Side chains at the interface of a minibinder and a roundworm DB domain

The starting design was a minibinder of 67 residues that laid three helices and a loop against a largely hydrophobic surface of its target, the domain of unknown function DB domain-containing protein from Ascaridoidea. All structures and effects described here were computed, not measured, and may not reflect real binding.

Target sequence: MWLILNAIGFVALLSRTSLAATANQKLRMCCRKSPEADRECRRHFCNFDILHQGSVFPFLAMCLNRGDTVSKMWDCVSSRADHTTCCAASGVMPHCMPYCNAVNAVPTDILKYGICIGQFNQIRDCFRAYLEWHPNFKSDI

Starting design: EEDLLEVLERLPDPDPGNLDRQYQEFIERMEGLMAMYRRKGDWEMLDNARILRDIGRAQLAARRAAA

Folding the sequences together gives this model.
């Protein structure tokens, strides 16, 4: 009895020391709370290490035509926050700032915004850096 | 020879009065990249160019259906 109570307290303490979620954990939690987004898309691409310039193409191929999937996943990735200061410091061109100001809907027009694929990593790094220190908009914590 | 990202950086600004032609030109540019990457055996970049071509085709078709 006495040793069991100490083991429970030790587990609770370890859980407290790991309560600080990483950017990836916050992204995964937000995606799990977004059933409107396609399950396979969320399973494959809700990870900042997987989302990079080289993987944007298979992401678009799988997810662009699956209803609101890209829009809902973008909300999670961007935290619906304004990242224009970070993006400007990272050299993101003014034309691509709609991806950095995630208060607005994500642009999908390939003619207008295809140029922005080349700046994907700079924008992603701003999103990731924000989530390391802030809750996501769907994070209840 | 230009790679995929260099081609994307040089795309003309969209012109509302000429979008159908610009979509067709985009599709043709991606087809040119596909031929280049096929010659080089760069299968990943071939597939990336093919994906963008197919997106351009879908968006052009959607524009024409709405007209």
């Amino acid at each position: 009895m006495w040793l069991i109570l100490n083991a429970i307290g030790f587990v609770a303490l370890l859980s407290r020391t790991s309560l600080a979620a990483t950017a990836n954990q916050k992204l995964r939690m937000c995606c799990r709370k977004s059933p409107e987004a396609d399950r396979e898309c969320r399973r494959h691409f809700c990870n900042f290490d997987i989302l990079h310039q080289g993987s944007v193409f298979p992401f678009l191929a799988m997810c662009l035509n699956r209803g609101d999937t890209v829009s809902k996943m973008w909300d999670c990735v961007s935290s619906r926050a304004d990242h224009t200061t970070c993006c400007a410091a990272s050299g993101v061109m003014p034309h691509c700032m709609p991806y950095c100001n995630a208060v607005n809907a994500v642009p999908t027009d390939i003619l207008k915004y295809g140029i922005c694929i080349g700046q994907f990593n700079q924008i992603r790094d701003c999103f990731r850096a924000y989530l390391e220190w802030h809750p996501n908009f769907k994070s209840d914590i | 020879e230009e790679d995929l990202l260099e081609v994307l950086e040089r795309l003309p600004d969209p012109d509302p009065g000429n979008l159908d032609r610009q979509y067709q030109e985009f599709i043709e540019r991606m087809e040119g990249l596909m031929a280049m990457y096929r010659r080089k055996g760069d299968w990943e970049m071939l597939d990336n160019a093919r994906i963008l071509r197919d997106i351009g085709r879908a968006q052009l078709a959607a524009r024409r259906a709405a007209a």

Binder helix 1 lay against target F57, G114, I115 and I117. The following loop and helix 2 covered target D109 through K112. Helix 3 ran across target F57, L60, A61, L64 and I110, and its Q59 hydrogen-bonded to the backbone of target T108 and I110. Substitutions always refer to the binder, and each variant was made from the best design so far.

The first variant was L5P, in helix 1, where leucine only grazed target Q53, I117 and G118. It was predicted to bind far less avidly than the starting design. No reliable bound arrangement emerged. Proline lacks a backbone amide hydrogen and probably disrupted the helix.

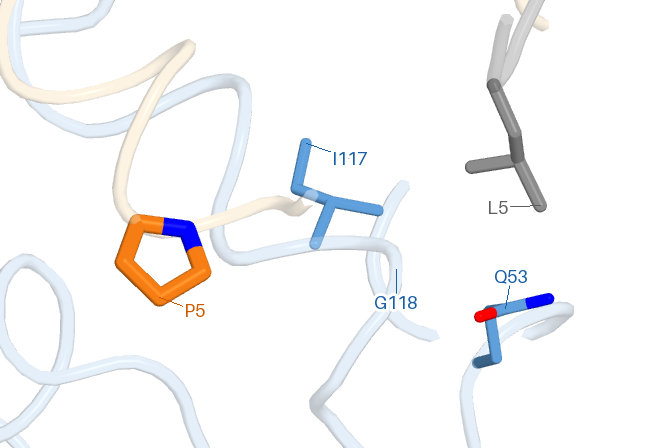
L5P overlaid on the earlier pose near target Q53, I117 and G118, with the old side chain gray, the new one orange and target residues blue. The close-ups each come from a single predicted structure, whose polar contacts are dashed; only those that persist from model to model count as bonds in the text.

L5P+L8V also changed the helix 1 leucine resting on target G114 and I117. Predicted engagement was greatly reduced, and the binder's placement was again uncertain. Since L5P alone had done as much, this revealed little about valine.

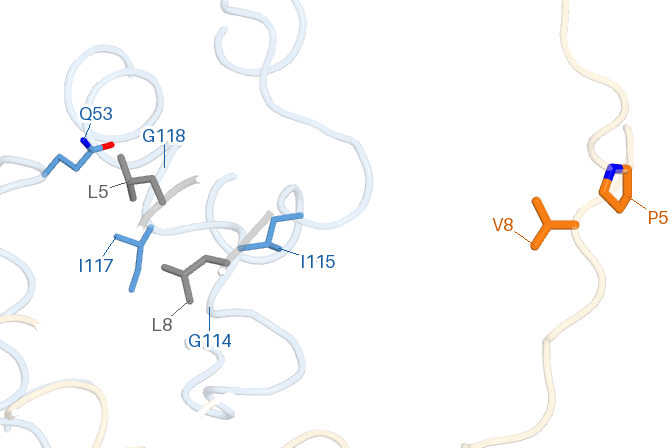
L5P+L8V overlaid on the earlier pose near target Q53, G114, I115, I117 and G118.

L5W put tryptophan in place of the same lightly engaged L5. As a result, predicted affinity increased, and this became the best design so far. W5 packed against target Q53, F57, I117 and G118, while binder L8 shifted from target G114 and I117 to I115. The broad ring probably filled space that leucine could not, including the opening left by the target's glycine.

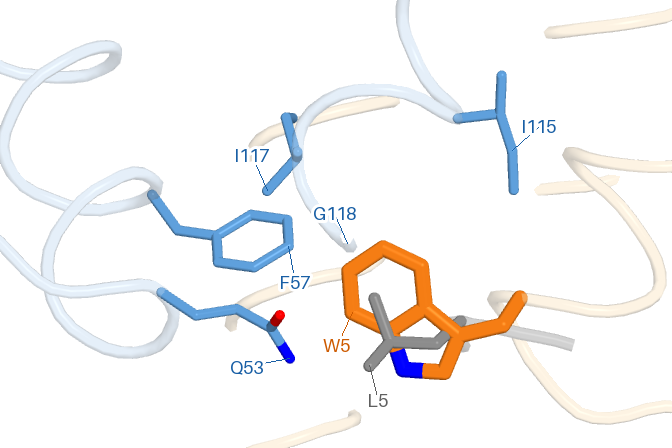
L5W with target Q53, F57, I115, I117 and G118.

Q22F+F26W changed helix 2, where Q22 brushed target L111 and F26 lay against target I110 and L111. The variant was expected to bind much less avidly than the best design so far. It found no dependable position, perhaps because two enlarged side chains crowded the same patch.

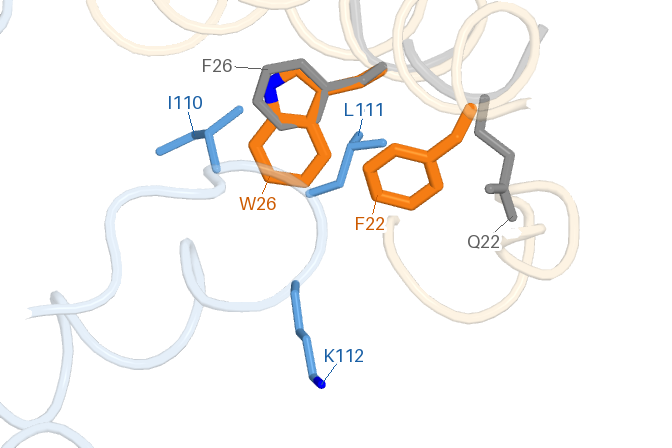
Q22F+F26W overlaid on the earlier pose near target I110, L111 and K112.

L11F replaced a loop leucine that just reached target L111. Modelled engagement was comparable to that of the best design so far, so the substitution was not kept. F11 packed against target L111, and binder L8 regained target G114, but these added contacts brought no evident benefit.

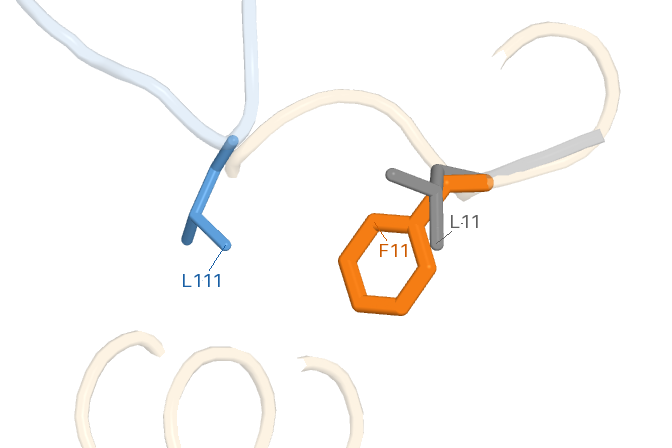
L11F with target L111.

N48F+I51Y changed helix 3, where both residues touched target F57 and I51 also met target A61. Predicted affinity fell sharply, and the complex could not be modelled with confidence. Two new rings may have been too bulky beside the target's phenylalanine.

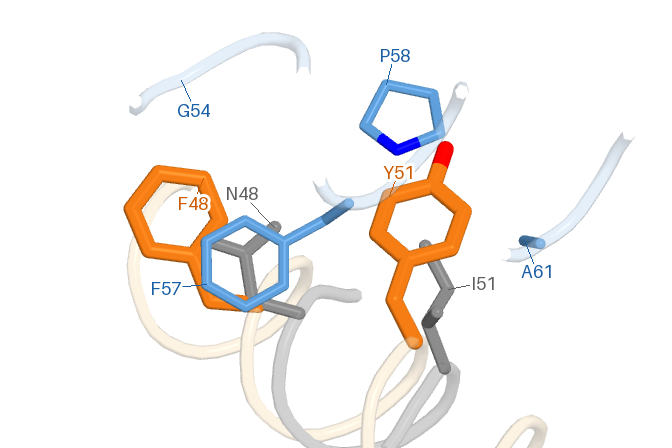
N48F+I51Y with target G54, F57, P58 and A61.

F26L removed the ring lying against target I110 and L111. This variant was predicted to bind less avidly than the best design so far. Leucine kept both partners, and binder Q22 settled against target L111, but the smaller side chain presumably covered the patch less completely.

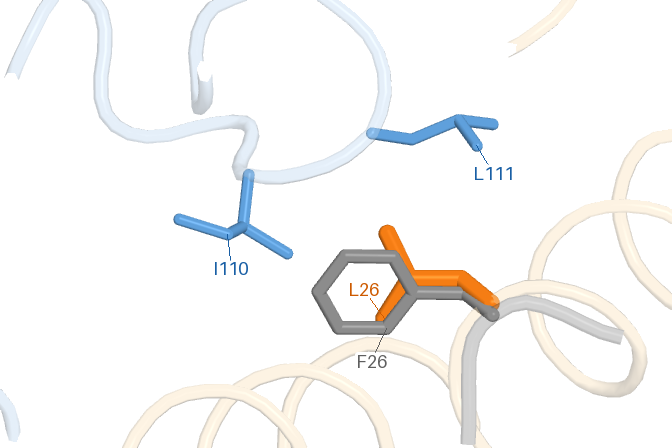
F26L with target I110 and L111.

I51M exchanged the branched side chain on target F57 and A61 for a flexible one. Computed engagement was greatly reduced. M51 touched the same residues, and binder L8 picked up target G114, so the contacts did not explain the drop. Isoleucine's compact shape may have mattered.

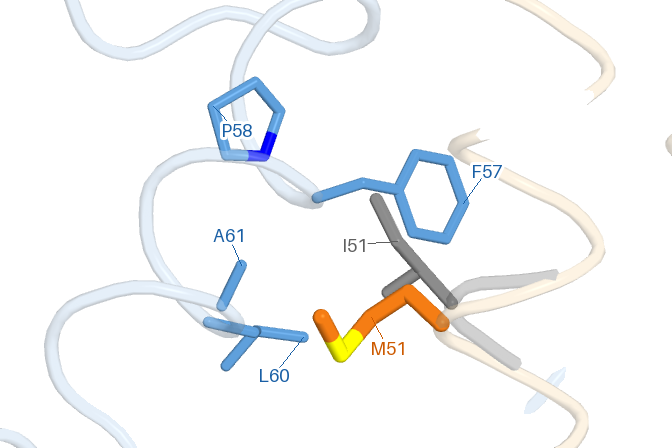
I51M with target F57, P58, L60 and A61.

E9N+Y23R altered a helix 1 glutamate now skimming target I115 and a helix 2 tyrosine that hydrogen-bonded to target D109 and packed against target L111. Predicted affinity decreased. N9 remained peripheral, while R23 formed a salt bridge with target D109 but lost L111. Charge pairing may not have repaid the lost packing, although E9N could also have contributed.

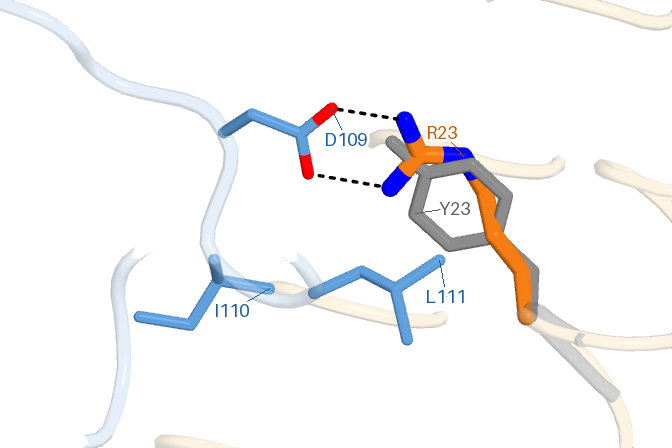
Y23R, from E9N+Y23R, with target D109, I110 and L111.

W5Y+F26W changed the rings on target Q53, F57, I117 and G118 and on target I110 and L111, respectively. The variant was expected to bind far less avidly than the best design so far. W26 kept its partners, but Y5 lost target F57 and I117. Binder L8 also left target I115, and binder L52 left target I110. Thinner hydrophobic packing was a likely cause, attributable to neither substitution alone.

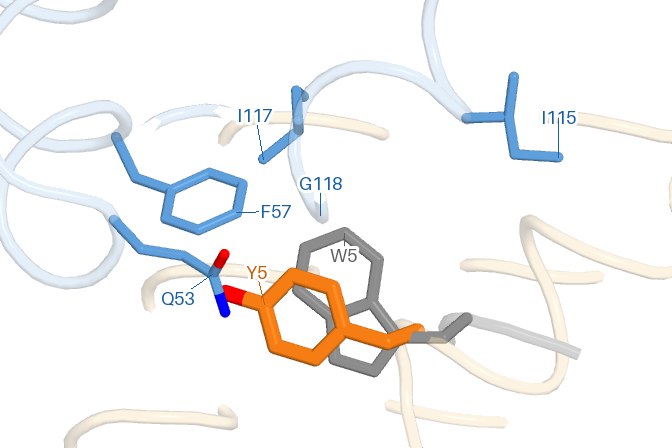
W5Y, from W5Y+F26W, with target Q53, F57, I115, I117 and G118.

F26K+N48S replaced the phenylalanine on target I110 and L111 and the asparagine on target F57. Modelled engagement was much reduced, with no trustworthy binding geometry. Lysine would bring charge to a nonpolar patch, and serine might fall short of the target's ring.

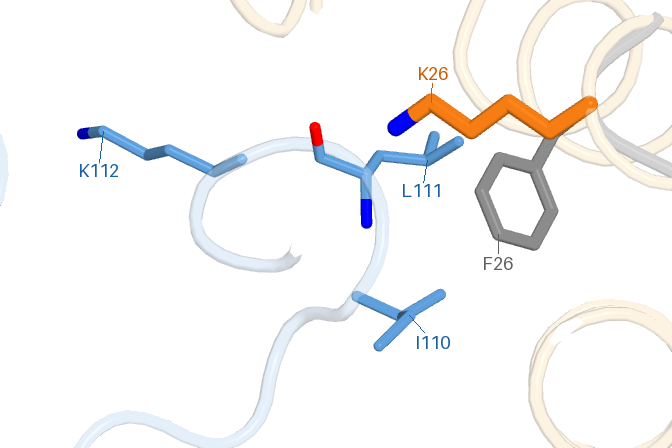
F26K, from F26K+N48S, overlaid on the earlier pose near target I110, L111 and K112.

I51L+L52S changed helix 3 neighbours that shared target F57 and also touched target A61 and I110, respectively. Predicted affinity dropped steeply, and the binder's position became uncertain. Small, polar serine probably left a gap, though reshaping position 51 could have hurt too.

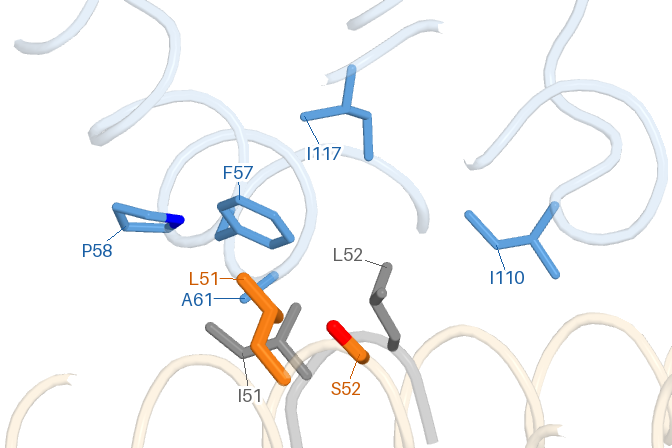
I51L+L52S overlaid on the earlier pose near target F57, P58, A61, I110 and I117.

P14Y+N48H replaced the loop proline on target L111 and K112 and the asparagine on target F57. The variant was predicted to bind more avidly than the L5W design and became the best design so far. Y14 kept proline's partners and added packing and a hydrogen bond with target D109. H48 stayed on target F57, and binder Q22 packed against target L111. Tyrosine's extra reach and histidine's ring could each have helped, and their shares were not separated.

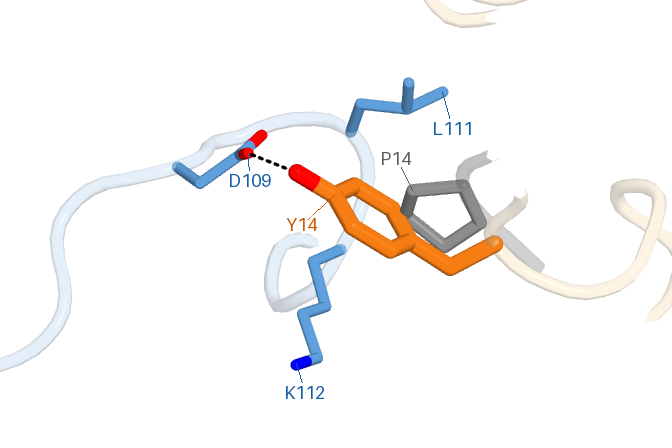
P14Y, from P14Y+N48H, with target D109, L111 and K112.

Y23A cut back the helix 2 tyrosine spanning target D109 and L111. Computed engagement was far below that of the best design so far. Alanine still touched target L111, but the hydrogen bond vanished, as did binder Q22's packing on that leucine. Tyrosine apparently served both as a polar link and as hydrophobic cover.

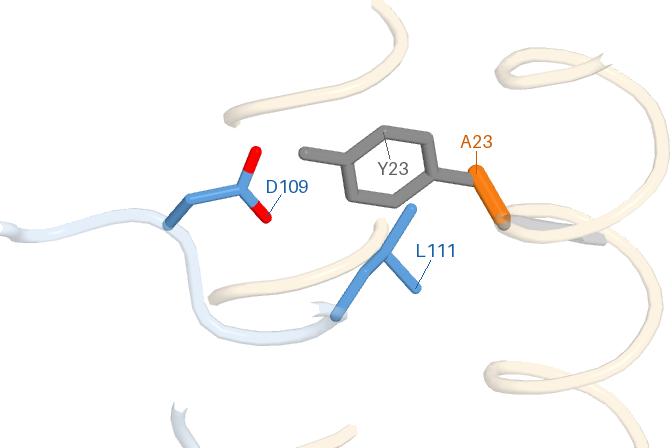
Y23A with target D109 and L111.

Y14R replaced the loop tyrosine contacting target D109, L111 and K112. As a result, predicted affinity decreased. Arginine made a salt bridge with target D109 and stayed against K112, but lost L111. As at position 23, a ring covering the leucine seemed more useful than a complementary charge.

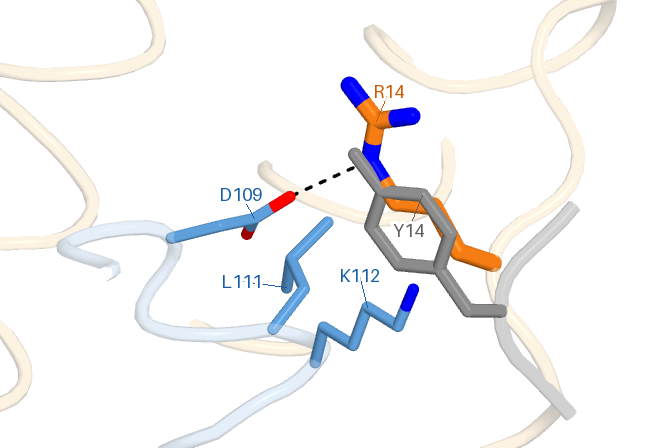
Y14R with target D109, L111 and K112.

H48V exchanged the histidine on target F57 for a small, branched residue. The variant was expected to bind much less avidly than the best design so far. Valine still met target F57, but binder L4 lost that contact and Y14 lost its packing on target D109. Valine's shorter reach or weak helix preference may have unsettled the wider interface.

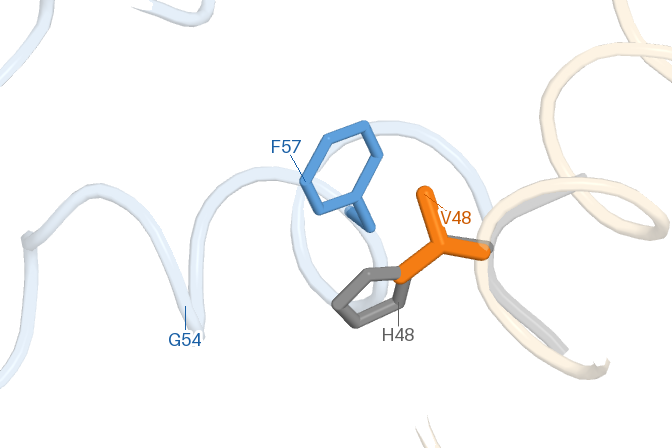
H48V with target G54 and F57.

Q22D shortened the glutamine resting on target L111 and gave it a charge. Modelled engagement was reduced. D22 kept the contact, and binder L8 gained target G114. A carboxylate was plausibly a poor neighbour for a leucine, especially with the acidic target D109 nearby.

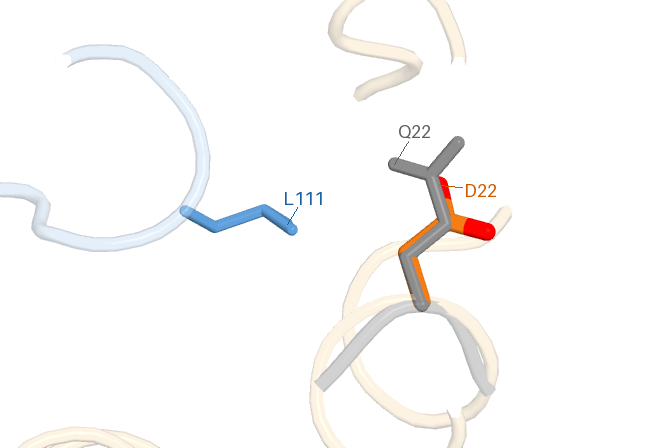
Q22D with target L111.

W5F+A35E changed the tryptophan now on target F57, I117 and G118 and a helix 2 alanine with no lasting target contact. Predicted affinity fell greatly. F5 kept those partners and added target Q53, while E35 stayed off the interface. Binder L8 and E9 gained packing on target G114 and I115, respectively, and Y14 lost its packing on target D109. These shifts did not explain so large a loss, which might have reflected the smaller ring or an effect of glutamate on the fold.

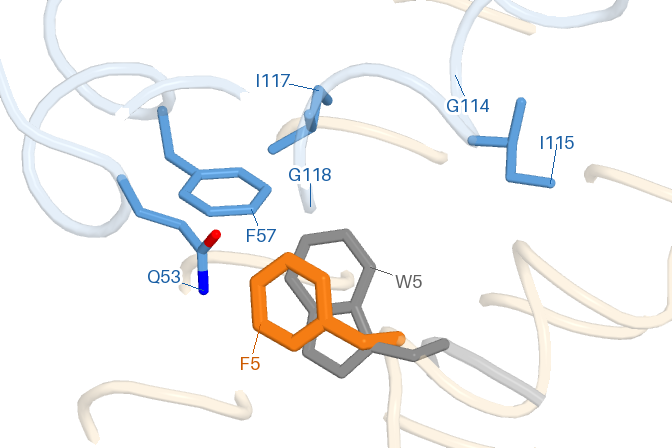
W5F, from W5F+A35E, with target Q53, F57, G114, I115, I117 and G118.

W5Q+Y23E replaced that same tryptophan and the tyrosine on target D109 and L111. The variant was predicted to bind far less avidly than the best design so far, and no convincing complex emerged. Both sites lost aromatic surface, and glutamate probably repelled target D109.

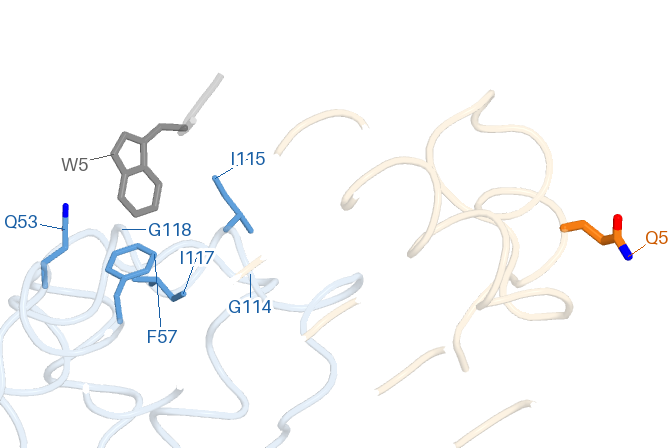
W5Q, from W5Q+Y23E, overlaid on the earlier pose near target Q53, F57, G114, I115, I117 and G118.

The best design overall carried L5W+P14Y+N48H. It had a confidently modelled interface and was predicted to bind far better than the starting design.

Final design: EEDLWEVLERLPDYDPGNLDRQYQEFIERMEGLMAMYRRKGDWEMLDHARILRDIGRAQLAARRAAA

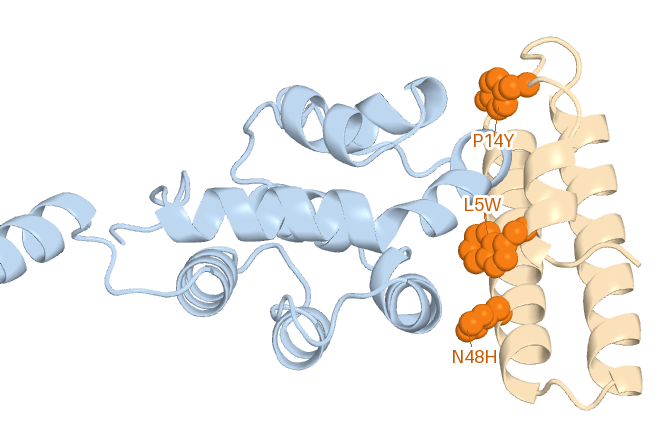
The whole final complex, with the target pale blue, the binder pale orange and side chains that differ from the start as orange spheres.

Around target F57, I117 and G118, the predictions favored a broad tryptophan at binder position 5. On helix 3 they favored retaining H48, a compact isoleucine at 51 and, less certainly, a hydrophobic leucine at 52. Around target D109, I110 and L111, they favored phenylalanine at binder position 26, neutral glutamine at 22, and tyrosines at 14 and 23, each able to cover the target's leucine while hydrogen-bonding to its aspartate. Binder L4, L8, I55 and Q59 completed the interface but were never varied alone.

The predictions disfavored proline in helix 1, smaller side chains at the aromatic positions, charge beside target L111, and paired bulky substitutions on one patch. Above all, they favored closely fitted hydrophobic cover with neutral hydrogen bonds to target D109, and disfavored trading that cover for a salt bridge.